Researcher: Polar groups give up water when a binder covers them, so how can a nanobody grip a helical surface that mixes charged and greasy side chains? The target is a resolvase/invertase-type recombinase catalytic domain-containing protein from Desulfitobacteriaceae.

Target sequence: MGDEKRAWTYYRVANGDPELMEAQRNELLRHAKSLGYKVVGESYDTGSGRCMDREGIKEVSAAAASGQQMDAVLIKKVSCLGRDILPTLAYIAQLNRWGVEAVSIAEGTIRITAPNEAIDNIIDTIQM

Starting nanobody: EVQLVESGGGLVQAGGSLRLSCVASGITFRHNRLAWYRQPPGNERDWVATIAGGITNYADSVKGRFTVSRDNAKNTLYLQMNSLEPEDTATYYCWDAINKIWGQGTLVTVSS

Structure prediction before any mutation:
């Protein structure tokens, strides 16, 4: 039996509009199905994407750190993870080196390679 | 090269406790994804616990009894095992997800 690919979905809507949140959630679920992912969980945030220290992101990190391999985090676009480019790319690089892809509807699969120390230093500096 | 060496295994009676250590040599990454696995005699290797950043996760069978932790100054991963049961008998391995290496294992035997 082949292994089914496992994905987490993450969404963020700045104003917390329930209809926008449900629409983004459904778009992610449709995208996951089209790519052959089993959705194993979801999380979300409301408000600005300026700080990576958010509850929905903490849930993504917990799922990525779990004992069962999570293959991807699905997002609508990179800016849903964060609006500051450097912290956001460092977070994606951290997921990548843990074996988790960032899969964006808008941008496709995102893979960032950087030296481990550079990733660590940015993560420490930004996740205050 | 990164190398992982487990220690602390041994024979213990049911209900007892042991603390396993896994000493890493080479480059240490404070945001690494480190894990403990175990292989019961004649069975496949099973996941036990993971620590990544400040996040810990446990298999249901050990939750509440085992605690994973890390001492960055000593470059050491720990597994505190309490309320041990005969079913916990296994060779325990540590795993480094970034470097994709295993330790050699340390045997834990829990007698009834």
């Amino acid at each position: 039996m082949g292994d089914e690919k496992r994905a987490w979905t993450y969404y963020r809507v700045a104003n917390g509009d329930p209809e926008l949140m449900e629409a983004q959630r459904n778009e992610l679920l449709r995208h996951a199905k089209s790519l052959g992912y089993k959705v194993v969980g979801e999380s979300y945030d409301t408000g600005s994407g300026r700080c990576m220290d958010r509850e929905g992101i903490k849930e993504v990190s917990a799922a990525a750190a779990s004992g069962q391999q999570m293959d991807a985090v699905l997002i609508k676009k990179v800016s849903c993870l964060g609006r500051d480019i450097l912290p956001t790319l460092a977070y994606i690089a951290q997921l990548n080196r843990w074996g988790v892809e960032a899969v964006s509807i808008a941008e496709g699969t995102i893979r960032i390679t950087a030296p481990n120390e550079a990733i660590d230093n940015i993560i420490d500096t930004i996740q205050m | 090269e990164v190398q992982l060496v487990e220690s602390g295994g041994g024979l213990v009676q049911a209900g007892g406790s042991l603390r396993l250590s896994c000493v890493a040599s080479g480059i240490t990454f404070r945001h690494n994804r480190l894990a403990w696995y175990r292989q019961p005699p004649g069975n496949e290797r099973d996941w036990v616990a993971t620590i990544a950043g400040g996040i810990t996760n446990y298999a249901d069978s050990v939750k509440g009894r085992f605690t994973v932790s890390r001492d960055n100054a000593k470059n050491t991963l720990y597994l505190q095992m309490n309320s041990l049961e005969p079913e916990d008998t296994a060779t325990y391995y540590c795993w480094d997800a970034i470097n994709k290496i295993w330790g050699q294992g340390t045997l834990v035997t829990v007698s009834s």

Modeller: It needs to replace that water with hydrogen bonds while fitting the nonpolar patches. All structures and effects here are computed, and none is confirmed by experiment. Numbering is sequential along each chain, with no antibody scheme. The starting nanobody, our first incumbent, has no reliable pose on the target.

Researcher: What do R30L and N32L do together in the binder's CDR1?

Modeller: The predicted effect is negative. Two polar side chains become greasy, but neither design docks convincingly, so contacts cannot explain it.

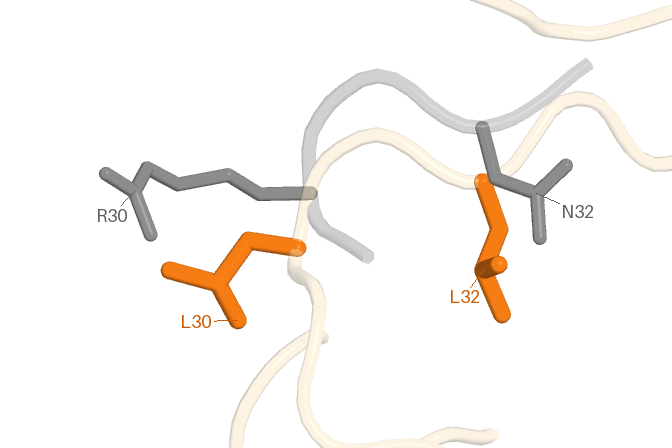
R30L and N32L, with the old binder laid onto the new pose and no target residue near enough to draw; close-ups show old side chains gray, new ones orange and target residues blue. In every panel, a dashed line is a polar contact in that particular model; the description keeps to bonds found in a majority of the models.

Researcher: And T50L in CDR2?

Modeller: It is inferior by the score. Leucine adds bulk and removes a hydroxyl, and the pose stays uncertain.

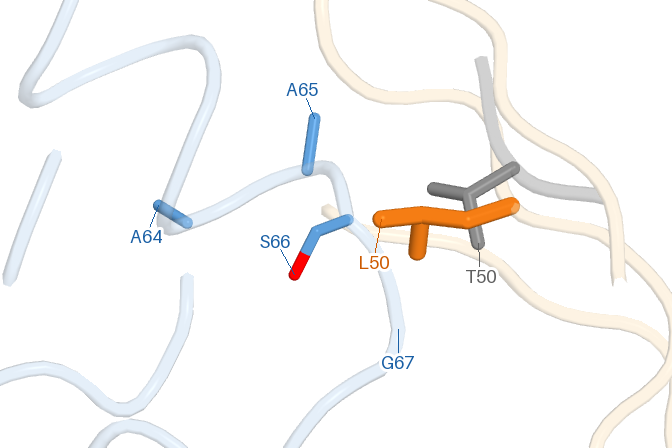
T50L with target A64, A65, S66 and G67.

Researcher: What about H31N in CDR1 with T50H?

Modeller: That mutant is predicted to bind more weakly. With no dependable pose, I cannot trace the loss to either swap.

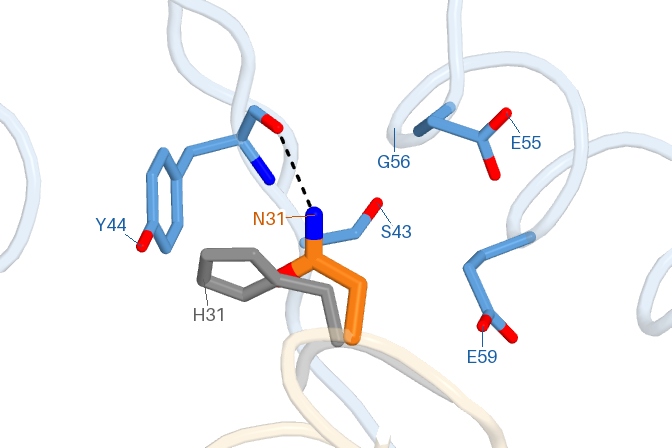
H31N, with the old binder laid onto the new pose, near target S43, Y44, E55, G56 and E59.

Researcher: How does F29L in CDR1 fare with G53D in CDR2?

Modeller: The pair is predicted to strengthen binding and becomes the incumbent. A credible pose appears, in which binder D53 lies against target W98 and hydrogen-bonds to it and to target Q127. Aspartate offers acceptors that glycine lacks. Binder L29 makes no lasting contact, but it could shape its loop, so neither swap gets sole credit.

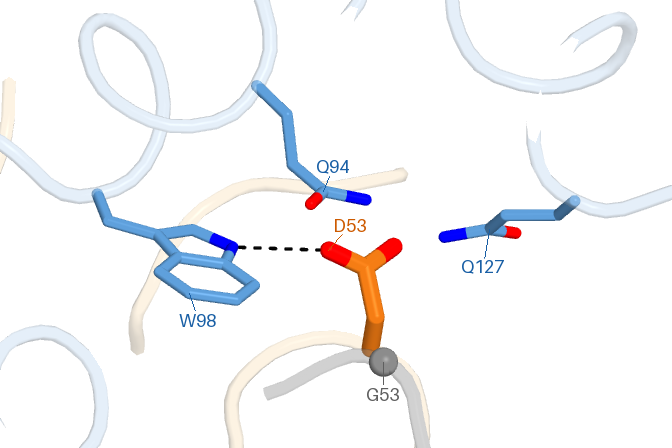
G53D with target Q94, W98 and Q127.

Researcher: Suppose H31N now comes with T50N.

Modeller: The predicted effect is strongly negative, and the pose becomes unreliable. In the incumbent, binder H31 rests on target D120 and I123 and hydrogen-bonds to D124, while its backbone bonds to target W98. Binder T50 only grazes the target around S66. Losing the histidine ring may matter, but the swaps are not separated here.

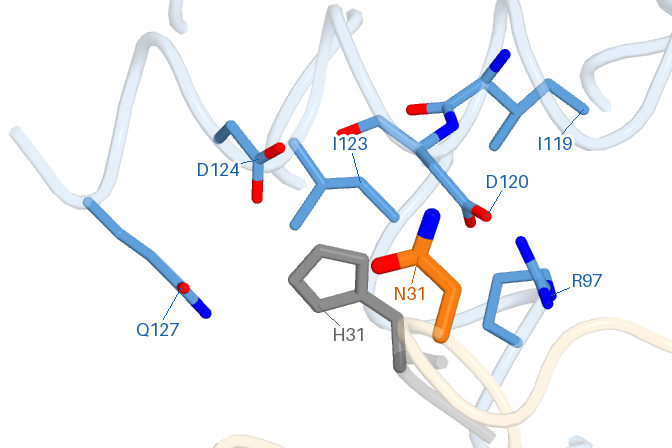
H31N, with the mutant laid onto the earlier pose, near target R97, D120, I123 and D124.

Researcher: What of R30K, N32Q and R33H, all in CDR1?

Modeller: This mutant is far inferior by the score and has no trustworthy pose. In the incumbent, binder R30 forms a salt bridge with target D124, binder N32 hydrogen-bonds to target R97, and binder R33 lies across target A65 and W98. Changing reach and charge along this stretch may disrupt several contacts at once.

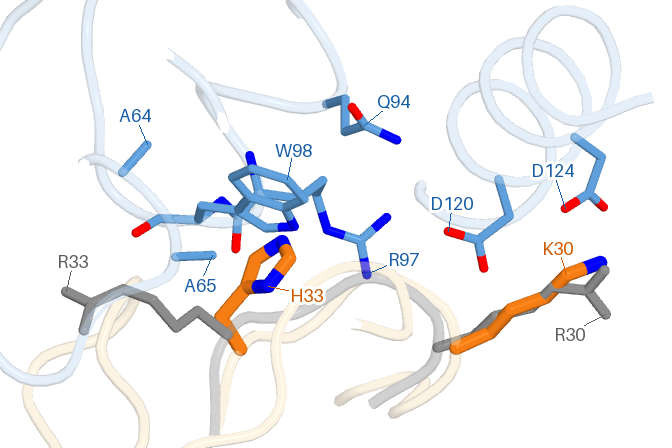
R33H and R30K, with the mutant laid onto the earlier pose, near target A65, R97, W98, D120 and D124.

Researcher: And R33K alone?

Modeller: It is predicted to bind much more tightly, and takes over as incumbent. Like arginine, lysine packs against target A65 and W98, hydrogen-bonds to the backbone of target S66, and pairs backbone to backbone with target R97. It trades a bond to the target's W98 backbone for one to its A64 backbone, while binder I55 loses touch with target S61. A compact ammonium may fit among these carbonyls better than a broad guanidinium, though the contacts hardly explain so large a gain.

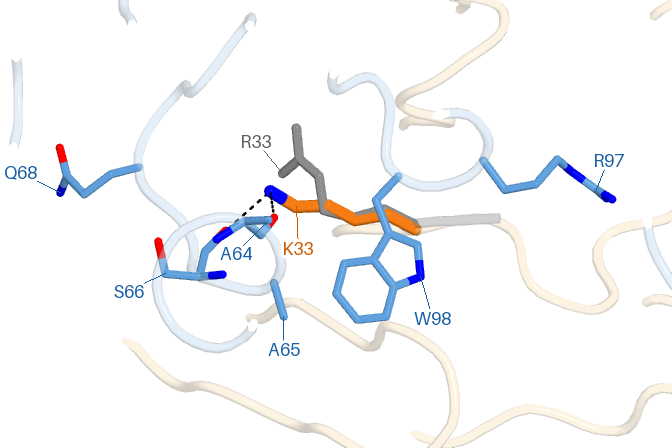
R33K with target A64, A65, S66, R97 and W98.

Researcher: What does I98Y do in CDR3?

Modeller: The predicted effect is positive, so it is carried forward. The binder's isoleucine touches only target R97, whereas tyrosine also covers target N96. A flat ring plausibly suits the amide and guanidinium there.

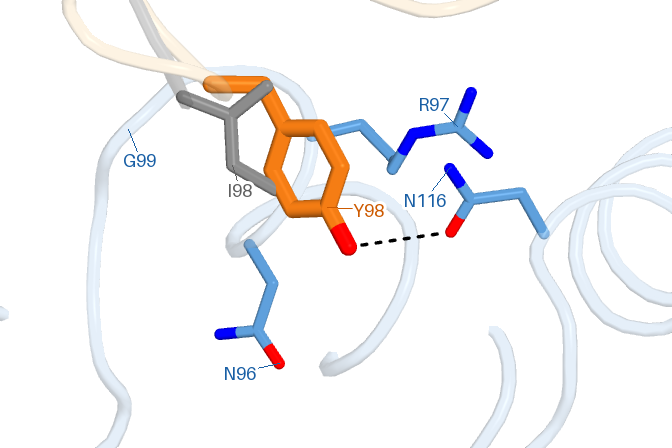
I98Y with target N96 and R97.

Researcher: How about I55Y in CDR2?

Modeller: The score is essentially unchanged, and the incumbent stays. Isoleucine meets target A65, while tyrosine spreads over S61, A62 and W98 as well. Binder W102 loses contact with target M1. Wider coverage does not automatically pay.

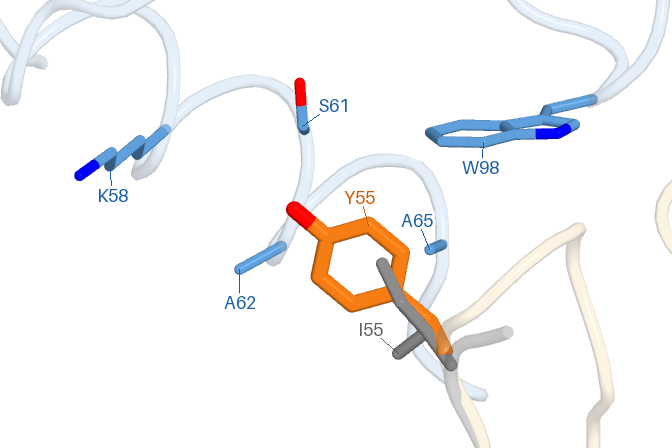
I55Y with target S61, A62, A65 and W98.

Researcher: And N57H, in the same loop?

Modeller: The predicted effect is neutral, so it is not kept. Histidine preserves asparagine's hydrogen bond to the backbone of target A65 and adds packing on target S66, with no evident benefit.

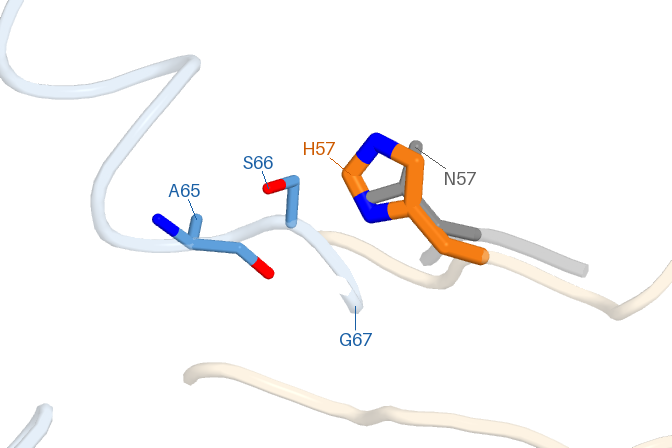
N57H with target A65, S66 and G67.

Researcher: What happens with H31N by itself?

Modeller: It is predicted to weaken binding. Asparagine hydrogen-bonds to target D120 and D124, and its backbone bonds to target Q94 instead of W98. However, histidine's packing on target R97, D120 and I123 disappears, as do the bond from binder D53 to target W98 and the contact of binder W102 with target M1. I infer that the ring supplies a fit that polar bonds alone cannot replace.

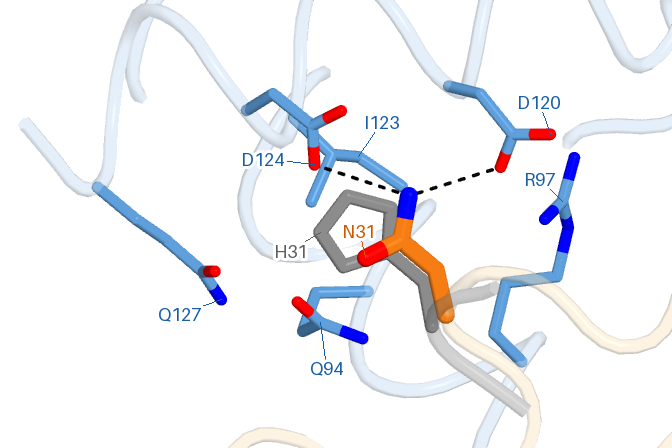
H31N with target Q94, R97, D120, I123 and D124.

Researcher: What about combining N32L, I55Y and N57D?

Modeller: That mutant is superior by the score and becomes the incumbent. Binder L32 packs against target R97 where asparagine made a hydrogen bond, and binder Y98 now hydrogen-bonds to that arginine. Binder Y55 covers target S61, A62, A65 and W98, and binder position 57 moves its backbone partner from target A65 to G67.

Elsewhere, binder I27 reaches target N116 and the backbone of binder H31 bonds to target Q94, while binder R30 gives up contacts with target R97 and D120. Since I55Y alone is neutral, the gain probably needs at least one of the other swaps.

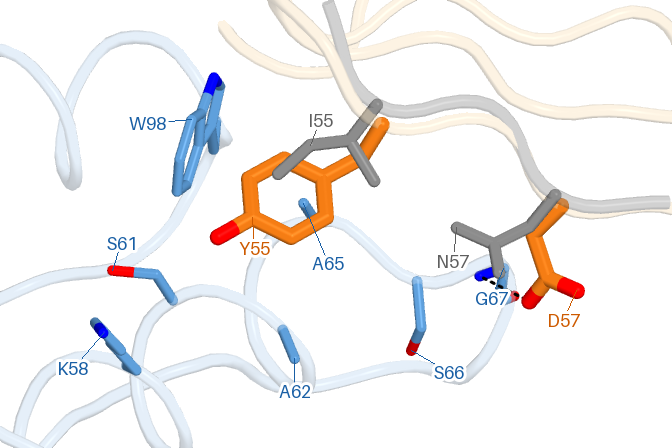
I55Y and N57D with target S61, A62, A65, G67 and W98.

Researcher: What does Y98F change?

Modeller: The score is about level, and tyrosine stays. Phenylalanine still covers target N96 and R97, although the hydrogen bond to R97 goes and binder I27 leaves target N116. The ring appears to matter more than the hydroxyl.

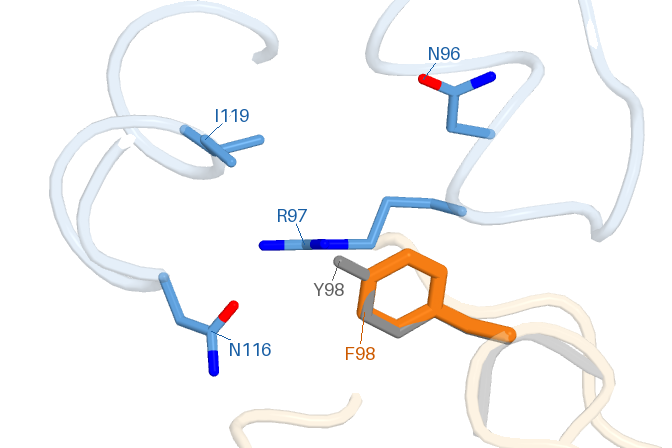
Y98F with target N96, R97 and N116.

Researcher: How do L32Y, K33R and D53N fare together?

Modeller: They are predicted to weaken binding sharply. Yet binder Y32 adds hydrogen bonds to target R97 and N116, R33 adds one to the target's G67 backbone, and N53 keeps aspartate's contacts with target Q94 and W98. Meanwhile binder I27, R30 and H31 lose contacts with target N116, N121 and R97, respectively. Restoring arginine is a suspect, given the effect of R33K, but the added bulk at binder position 32 or the lost charge at 53 could contribute.

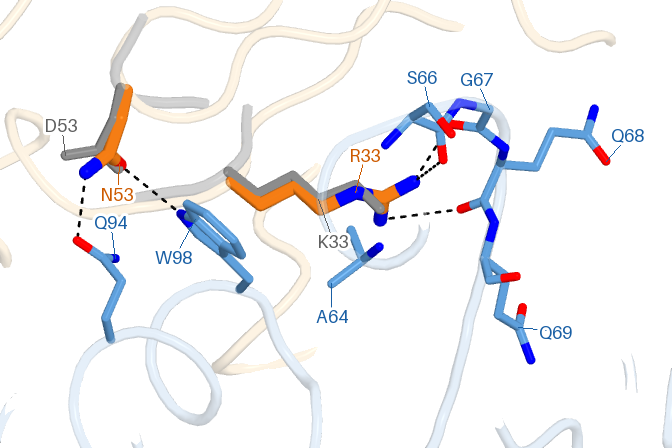
K33R and D53N with target A64, S66, G67, Q94 and W98.

Researcher: And A52V in CDR2?

Modeller: It is predicted to bind far more weakly. Valine touches target A65 and W98 just as alanine does, but binder H31 and D53 lose their bonds to target Q94, and H31 comes off target R97. The branched side chain probably crowds a tight spot and displaces its neighbours.

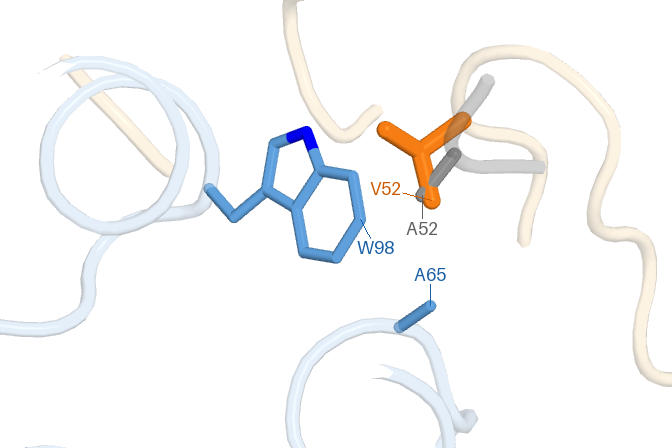
A52V with target A65 and W98.

Researcher: What about A97V in CDR3?

Modeller: The predicted effect is negative. The binder's alanine only brushes target W98 and G99, whereas valine packs on W98. Binder D57 gains contact with target S66, but binder I27 and H31 lose their packing on target N116 and R97. The extra bulk may nudge CDR1 out of place.

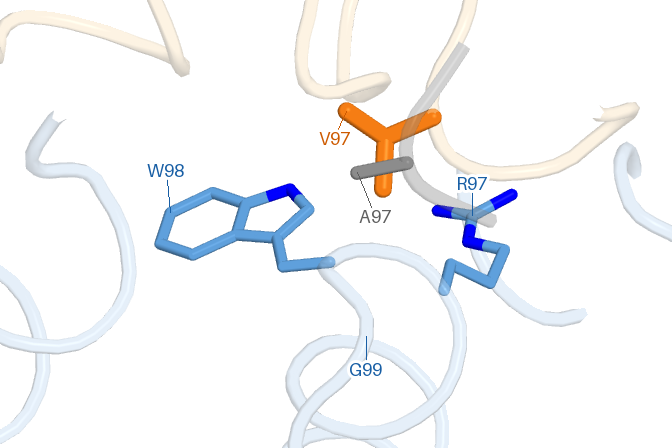
A97V with target R97, W98 and G99.

Researcher: Which design comes out best, then?

Modeller: The incumbent carrying F29L, N32L, R33K, G53D, I55Y, N57D and I98Y. It is far superior to the start by the score, and its predicted interface is confident.

Final nanobody: EVQLVESGGGLVQAGGSLRLSCVASGITLRHLKLAWYRQPPGNERDWVATIADGYTDYADSVKGRFTVSRDNAKNTLYLQMNSLEPEDTATYYCWDAYNKIWGQGTLVTVSS

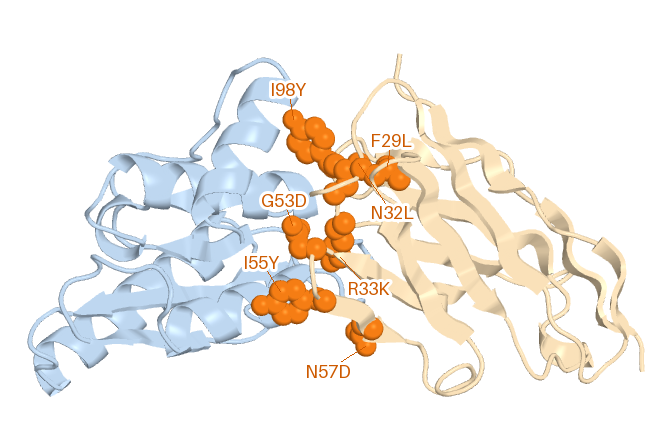
The final complex, with the target pale blue, the binder pale orange and side chains that differ from the start as orange spheres.

Researcher: What does this target want from a binder?

Modeller: The predictions favor a close fit around target A65, R97 and W98. On the binder, that means lysine at 33 to reach the target's A64 and S66 backbone, a small alanine at 52, and an aromatic ring at 98 over target N96 and R97. They also favor histidine at binder position 31, packing on target R97, D120 and I123 and bonding to D124, which binder R30 meets with a salt bridge.

Binder L32, D53, Y55 and D57 add packing and hydrogen bonds, though each enters as part of a group. The predictions argue against valine at binder positions 52 and 97, asparagine at 31 and arginine at 33, and against adding contacts at the cost of those CDR1 already makes.